The target is a bacterial NifU-like protein involved in Fe-S cluster formation.

Target sequence: MTNNTPSENSPRPPEDDPLFGRMNDPTAAAVIKGGCGDEMEFYLYIQNDRIVDIRYYTEGCDNTRASAQAVARRAKGLAITDALAISAGDIIRSGECDPAAGRHCAILAVTTFYRAVADYLLMP

Starting minibinder sequence: SKMRFIQAFKIYLKIDGDDEELLKKIKKVLKNFSKDELEEILEFLEQYRKKLEEKGKFNDKLEKLIEAVKKALEEKQ

All structures and binding effects described here are model predictions, not experimental findings.

## Mutant 1: R4K

The starting design is the current lead. Its Arg4, in the first helix, forms a salt bridge with target Asp49, hydrogen-bonds to target Tyr120 and rests against Tyr120 and Leu121. Does R4K damage binding?

Result: It doesn't; predicted binding is stable, and the lead is unchanged. Lysine keeps the salt bridge and the Leu121 contact but loses Tyr120, whose hydrogen bonds seem dispensable here.

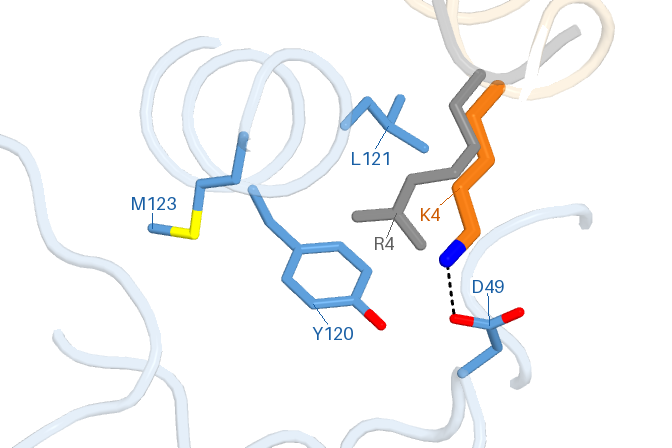
R4K near target Asp49, Tyr120 and Leu121, with the old side chain gray, the new one orange and target residues blue. In every panel, a dashed line is a polar contact in that particular model; the text counts only contacts that most of the models share.

## Mutant 2: E21R

Glu21, in the binder's second helix, only grazes target Arg115. Would E21R hurt the binder's grip?

Result: No, binding is predicted to hold steady, and the substitution is not kept. Arginine forms a salt bridge with target Asp119 but also brings its positive charge near Arg115, so attraction and repulsion may cancel. Binder Lys14 gains a hydrogen bond to the backbone of target Leu84.

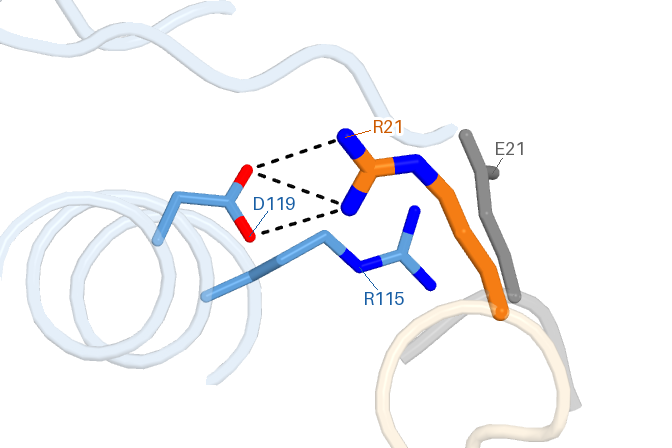
E21R near target Arg115 and Asp119.

## Mutant 3: K25Q

Lys25, in the binder's second helix, pairs with target Asp119 while lying near the like-charged Arg115. Would ordering K25Q give me a better binder?

Result: No, the model expects an equivalent one, so the lead stays. Glutamine only brushes target Arg115, Asp119 and Leu122. Removing the charge gives up both an attraction and a repulsion, plausibly an even trade.

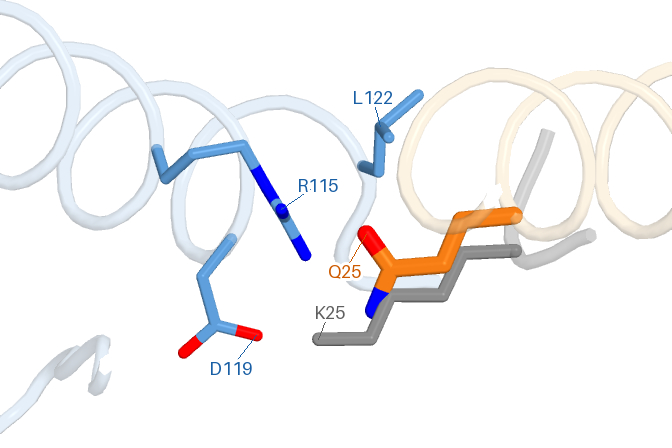
K25Q near target Arg115, Asp119 and Leu122.

## Mutant 4: Q7D

Gln7, in the binder's first helix, lies against target Leu121. Does Q7D damage binding?

Result: It doesn't; computed binding is about the same, and the lead stays. The shorter aspartate touches target Leu84 instead, apparently exchanging one modest contact for another.

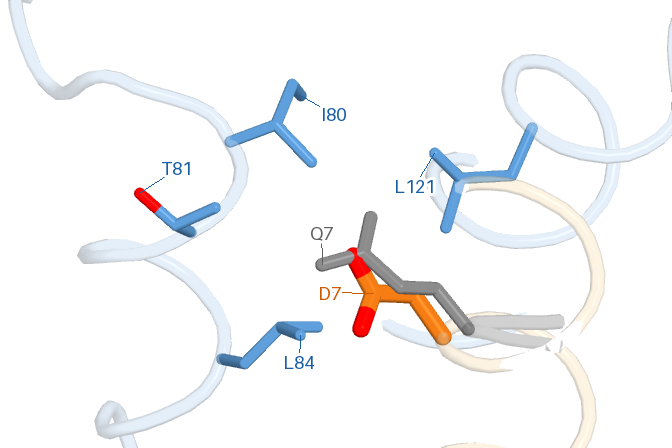
Q7D near target Ile80, Thr81, Leu84 and Leu121.

## Mutant 5: I11E

Ile11, in the binder's first helix, nestles among target Leu84, Tyr114, Val117 and Ala118. Would I11E hurt the binder's grip?

Result: Yes, predicted binding is far weaker, and the mutant is dropped. The model can no longer place the binder reliably. This patch is largely hydrophobic, and burying a carboxylate there without a charged partner is probably very costly.

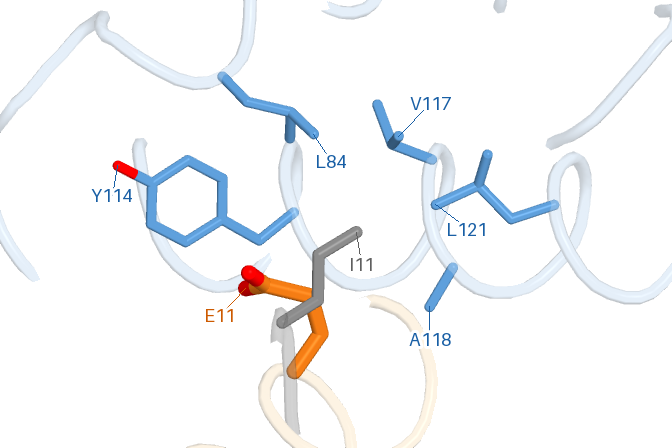
I11E near target Leu84, Tyr114, Val117 and Ala118.

## Mutant 6: R4E

Binder Arg4 pairs with target Asp49 and contacts Tyr120 and Leu121. Would ordering R4E give me a better binder?

Result: No, a worse one by prediction, so arginine stays. Glutamate still touches Leu121, but it loses Tyr120 and puts a negative charge beside Asp49. Since lysine loses Tyr120 harmlessly, repulsion is the likelier cause.

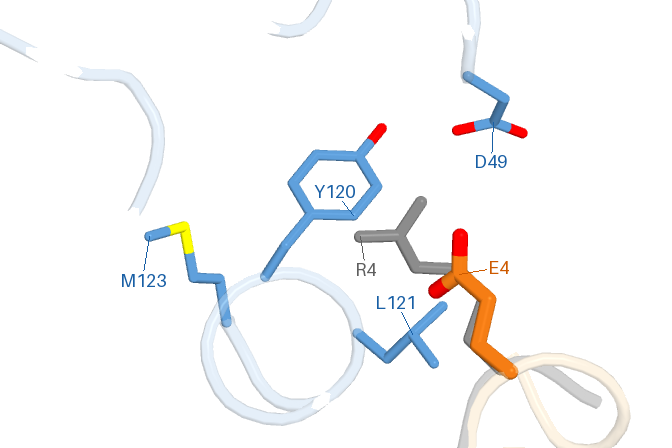
R4E near target Asp49, Tyr120 and Leu121.

## Mutant 7: L22N

Leu22, in the binder's second helix, sits against target Arg115 and Ala118. Does L22N damage binding?

Result: It does; predicted binding suffers badly, and leucine stays. No trustworthy bound arrangement emerges. Leucine likely covers Ala118 and the hydrocarbon stem of Arg115, a setting that would leave asparagine's polar amide poorly satisfied.

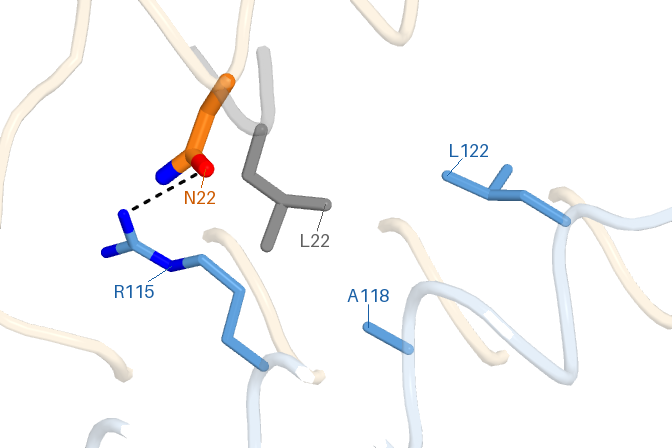
L22N near target Arg115, Ala118 and Leu122.

## Mutant 8: L22A

Would L22A, at the same binder leucine that contacts target Arg115 and Ala118, hurt the grip?

Result: Yes, it is expected to weaken binding, and it is not kept. Alanine still touches Arg115 but not Ala118, which binder Ala8 now contacts. Binder Ile11 loses target Val117, and binder Ile26 loses target Leu122. The loss is milder than with asparagine, suggesting that nonpolar character and bulk both matter.

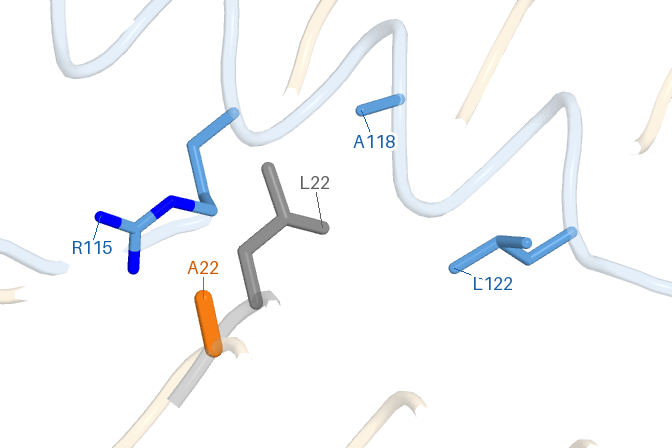
L22A near target Arg115, Ala118 and Leu122.

## Mutant 9: D19E

Asp19, in the loop between the binder's first and second helices, forms a salt bridge with target Arg115. Would ordering D19E give me a better binder?

Result: No, an equivalent one in the model, so the lead stays. Glutamate preserves the salt bridge, suggesting that either acid can reach. Binder Lys14 gains hydrogen bonds to target Tyr114 and the Leu84 backbone, without a clear benefit.

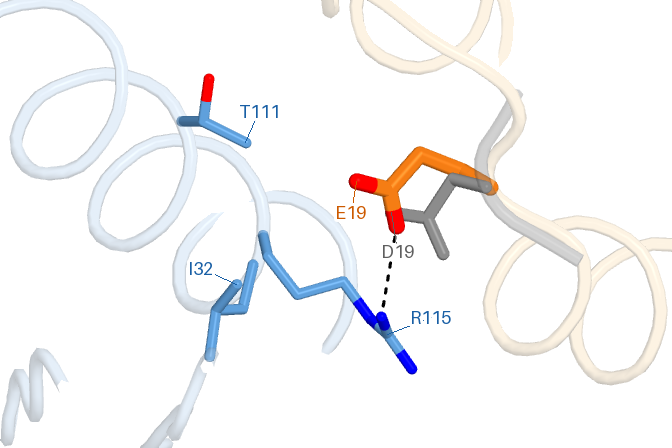
D19E near target Ile32, Thr111 and Arg115.

## Mutant 10: D19W

Does D19W, replacing the binder aspartate that pairs with target Arg115, damage binding?

Result: It does; modelled binding suffers, and the mutant is dropped. Tryptophan makes no lasting contact with the target. Together with the glutamate result, this points to the negative charge as the useful feature.

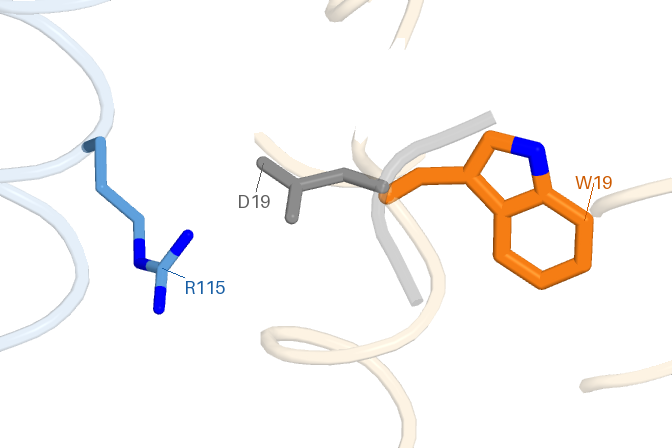
D19W near target Arg115.

## Mutant 11: R4I

Binder Arg4 engages target Asp49, Tyr120 and Leu121. Would R4I hurt the grip?

Result: No, predicted binding holds steady, and the lead is unchanged. Isoleucine keeps only the Leu121 contact, so even the salt bridge is not essential. Nonpolar contact with leucine may compensate, without the repulsion that glutamate brings.

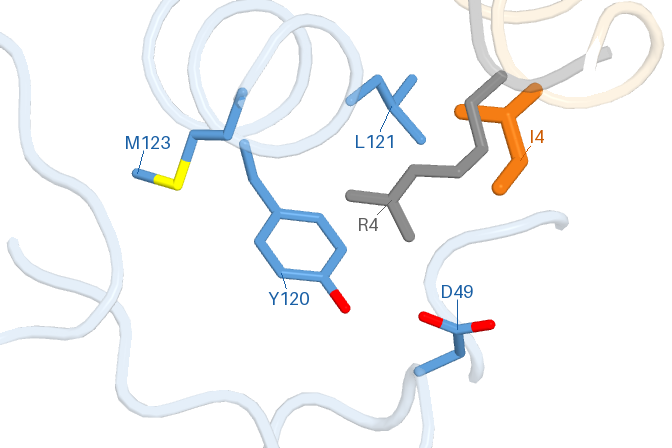
R4I near target Asp49, Tyr120 and Leu121.

## Mutant 12: N32R

Asn32, in the binder's second helix, has no consistent contact with the target. Would ordering N32R give me a better binder?

Result: Yes, a better binder is predicted, and N32R becomes the current lead. Arginine hydrogen-bonds to the backbone of target Leu122 and lies against Pro124. Its length probably lets it reach the end of the target chain, extending the interface.

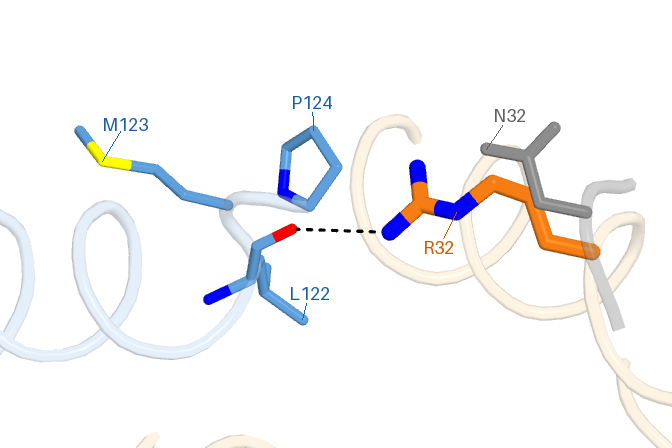
N32R near target Leu122, Met123 and Pro124.

## Mutant 13: K25M

In the current lead, binder Lys25 touches target Asp119 and forms a salt bridge with it, still close to Arg115. Does K25M damage binding?

Result: It does; computed binding suffers, so lysine stays. Methionine contacts Asp119 and target Leu122 but cannot pair with the acid. Glutamine was tolerated in the earlier lead, so polarity may matter more than charge itself.

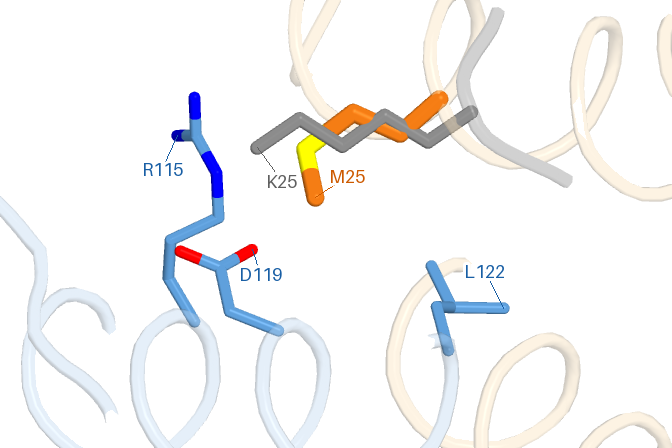
K25M near target Arg115, Asp119 and Leu122.

## Mutant 14: K25V

Would K25V, at the binder lysine that pairs with target Asp119, hurt the grip?

Result: Yes, it is predicted to weaken binding, and it is not kept. Valine touches only target Leu122, and binder Arg4 loses its hydrogen bond to the target Tyr120 backbone. As with methionine, nonpolar contact seems a poor exchange for a polar partner to Asp119.

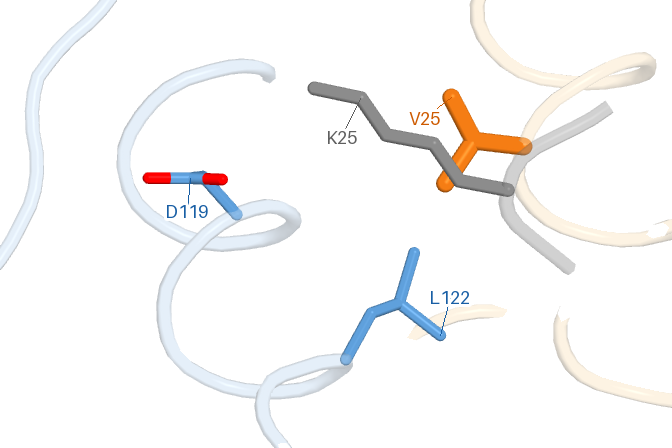
K25V near target Asp119 and Leu122.

## Mutant 15: R4Y

Binder Arg4 pairs with target Asp49, hydrogen-bonds to the Tyr120 backbone and rests on Tyr120 and Leu121. Would ordering R4Y give me a better binder?

Result: No, the model expects a worse one, so the lead stays. Tyrosine hydrogen-bonds to Asp49 and touches it and Leu121. Elsewhere, binder Asp16 loses contact with target Ile107, and binder Lys25 sits less snugly against target Asp119. Isoleucine manages without a charge, so the rigid ring may be the trouble, perhaps shifting the binder.

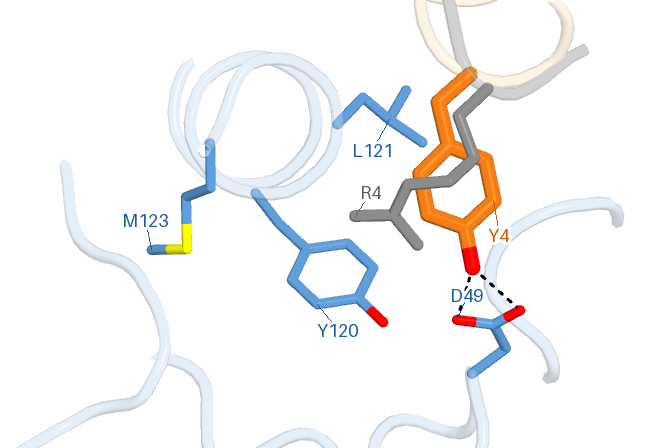
R4Y near target Asp49, Tyr120 and Leu121.

## Mutant 16: L13T

Leu13, in the binder's first helix, makes no sustained contact with the target. Does L13T damage binding?

Result: It doesn't; predicted binding improves greatly, and this mutant, carrying N32R+L13T, becomes the current lead. Threonine has no sustained target contact either. Binder Arg4 gains a hydrogen bond to the target Leu121 backbone, while binder Gln7 gains one to the target Ile80 backbone and touches Leu121. Close contacts fade between binder Arg4, Ile11 and Lys25 and target Tyr120, Ala118 and Asp119, respectively. The helix may settle differently, but these contacts do not clearly explain so large a gain.

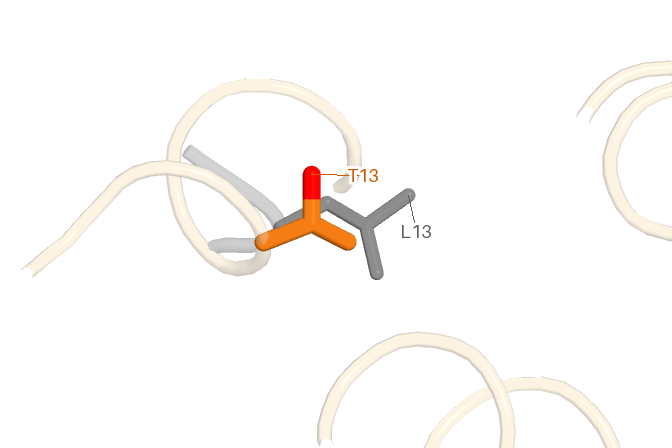
L13T, with no target residue close enough to be drawn.

## Mutant 17: D16P

Asp16, in the binder's loop, touches target Ile107 and hydrogen-bonds through its backbone to target Thr111. Would D16P hurt the grip?

Result: Yes, modelled binding weakens, and aspartate stays. Proline only skims those residues, and binder Ile15 loses contact with target Arg115. Proline lacks a backbone NH and restricts loop shape, either of which could cost the hydrogen bond.

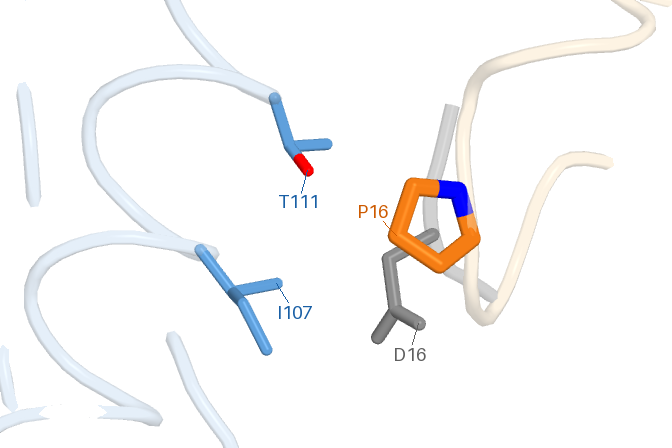
D16P near target Ile107 and Thr111.

## Mutant 18: R4H

Binder Arg4 now pairs with target Asp49, hydrogen-bonds to the backbone of Tyr120 and Leu121, and rests on Leu121. Would ordering R4H give me a better binder?

Result: No, a far worse one by prediction, so the lead stays. Histidine touches all these residues and hydrogen-bonds to Asp49, but loses the salt bridge and backbone bonds. Binder Gln7 and Asp16 also lose their hydrogen bonds to target Ile80 and Thr111. Binder Lys14 trades side-chain contact with target Leu84 for a bond to its backbone, and binder Ile11 regains target Ala118. As with tyrosine, a ring here seems to disturb the wider interface.

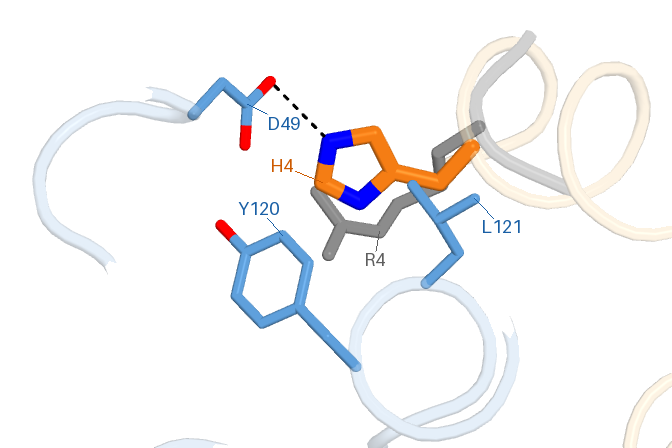
R4H near target Asp49, Tyr120 and Leu121.

## Mutant 19: F9R

Phe9, in the binder's first helix, makes only glancing contact with target Leu122. Does F9R damage binding?

Result: It does; predicted binding suffers severely, and the mutant is dropped. The model finds no dependable placement for the binder. So light a contact cannot readily explain this, and phenylalanine may instead support the binder's own hydrophobic core.

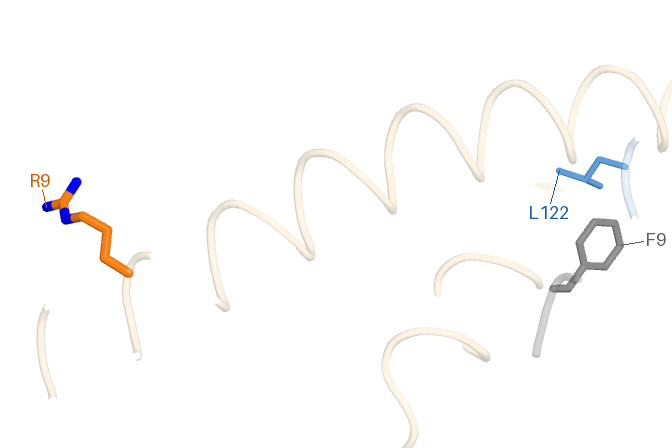
F9R laid onto the earlier design's pose, near target Leu122.

## What the target wants

The best design is L13T+N32R, predicted to bind far better than the start, with a confidently modelled interface.

Final sequence: SKMRFIQAFKIYTKIDGDDEELLKKIKKVLKRFSKDELEEILEFLEQYRKKLEEKGKFNDKLEKLIEAVKKALEEKQ

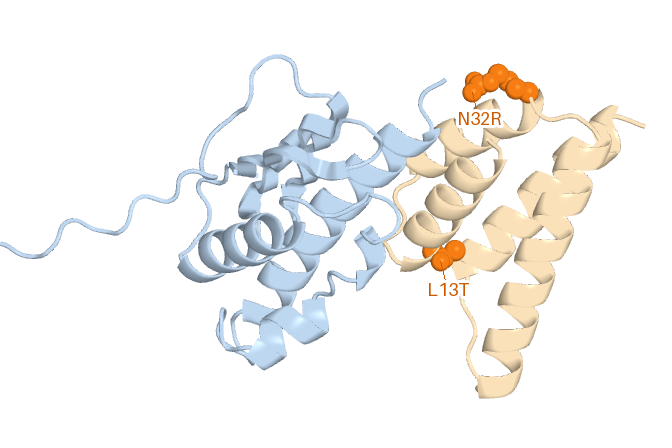
The whole final complex, with the target pale blue, the binder pale orange and side chains that differ from the start as orange spheres.

The predictions favor a nonpolar center built on binder Ile11 and Leu22, facing target Leu84, Tyr114, Arg115, Val117 and Ala118. Binder Ile15 extends this patch, while Phe5, Ala8, Ile26 and Val29 surround target Leu122, though none of these is tested by substitution.

Around that center, they favor an acid at binder position 19 for target Arg115, and a polar residue, lysine or glutamine, at position 25 near target Asp119. Binder Asp16 supplies a backbone hydrogen bond to target Thr111. Arginine suits position 4, by target Asp49 and Leu121, although lysine and isoleucine do about as well in the starting design. Arg32 and Thr13 each improve predicted binding, yet neither holds a steady target contact in the final model, so positions outside the main interface deserve attention too.

The predictions disfavor a buried charge at binder position 11, a polar or small residue at 22, an acid or aromatic ring at 4, tryptophan at 19, nonpolar residues at 25, proline at 16 and arginine in place of Phe9.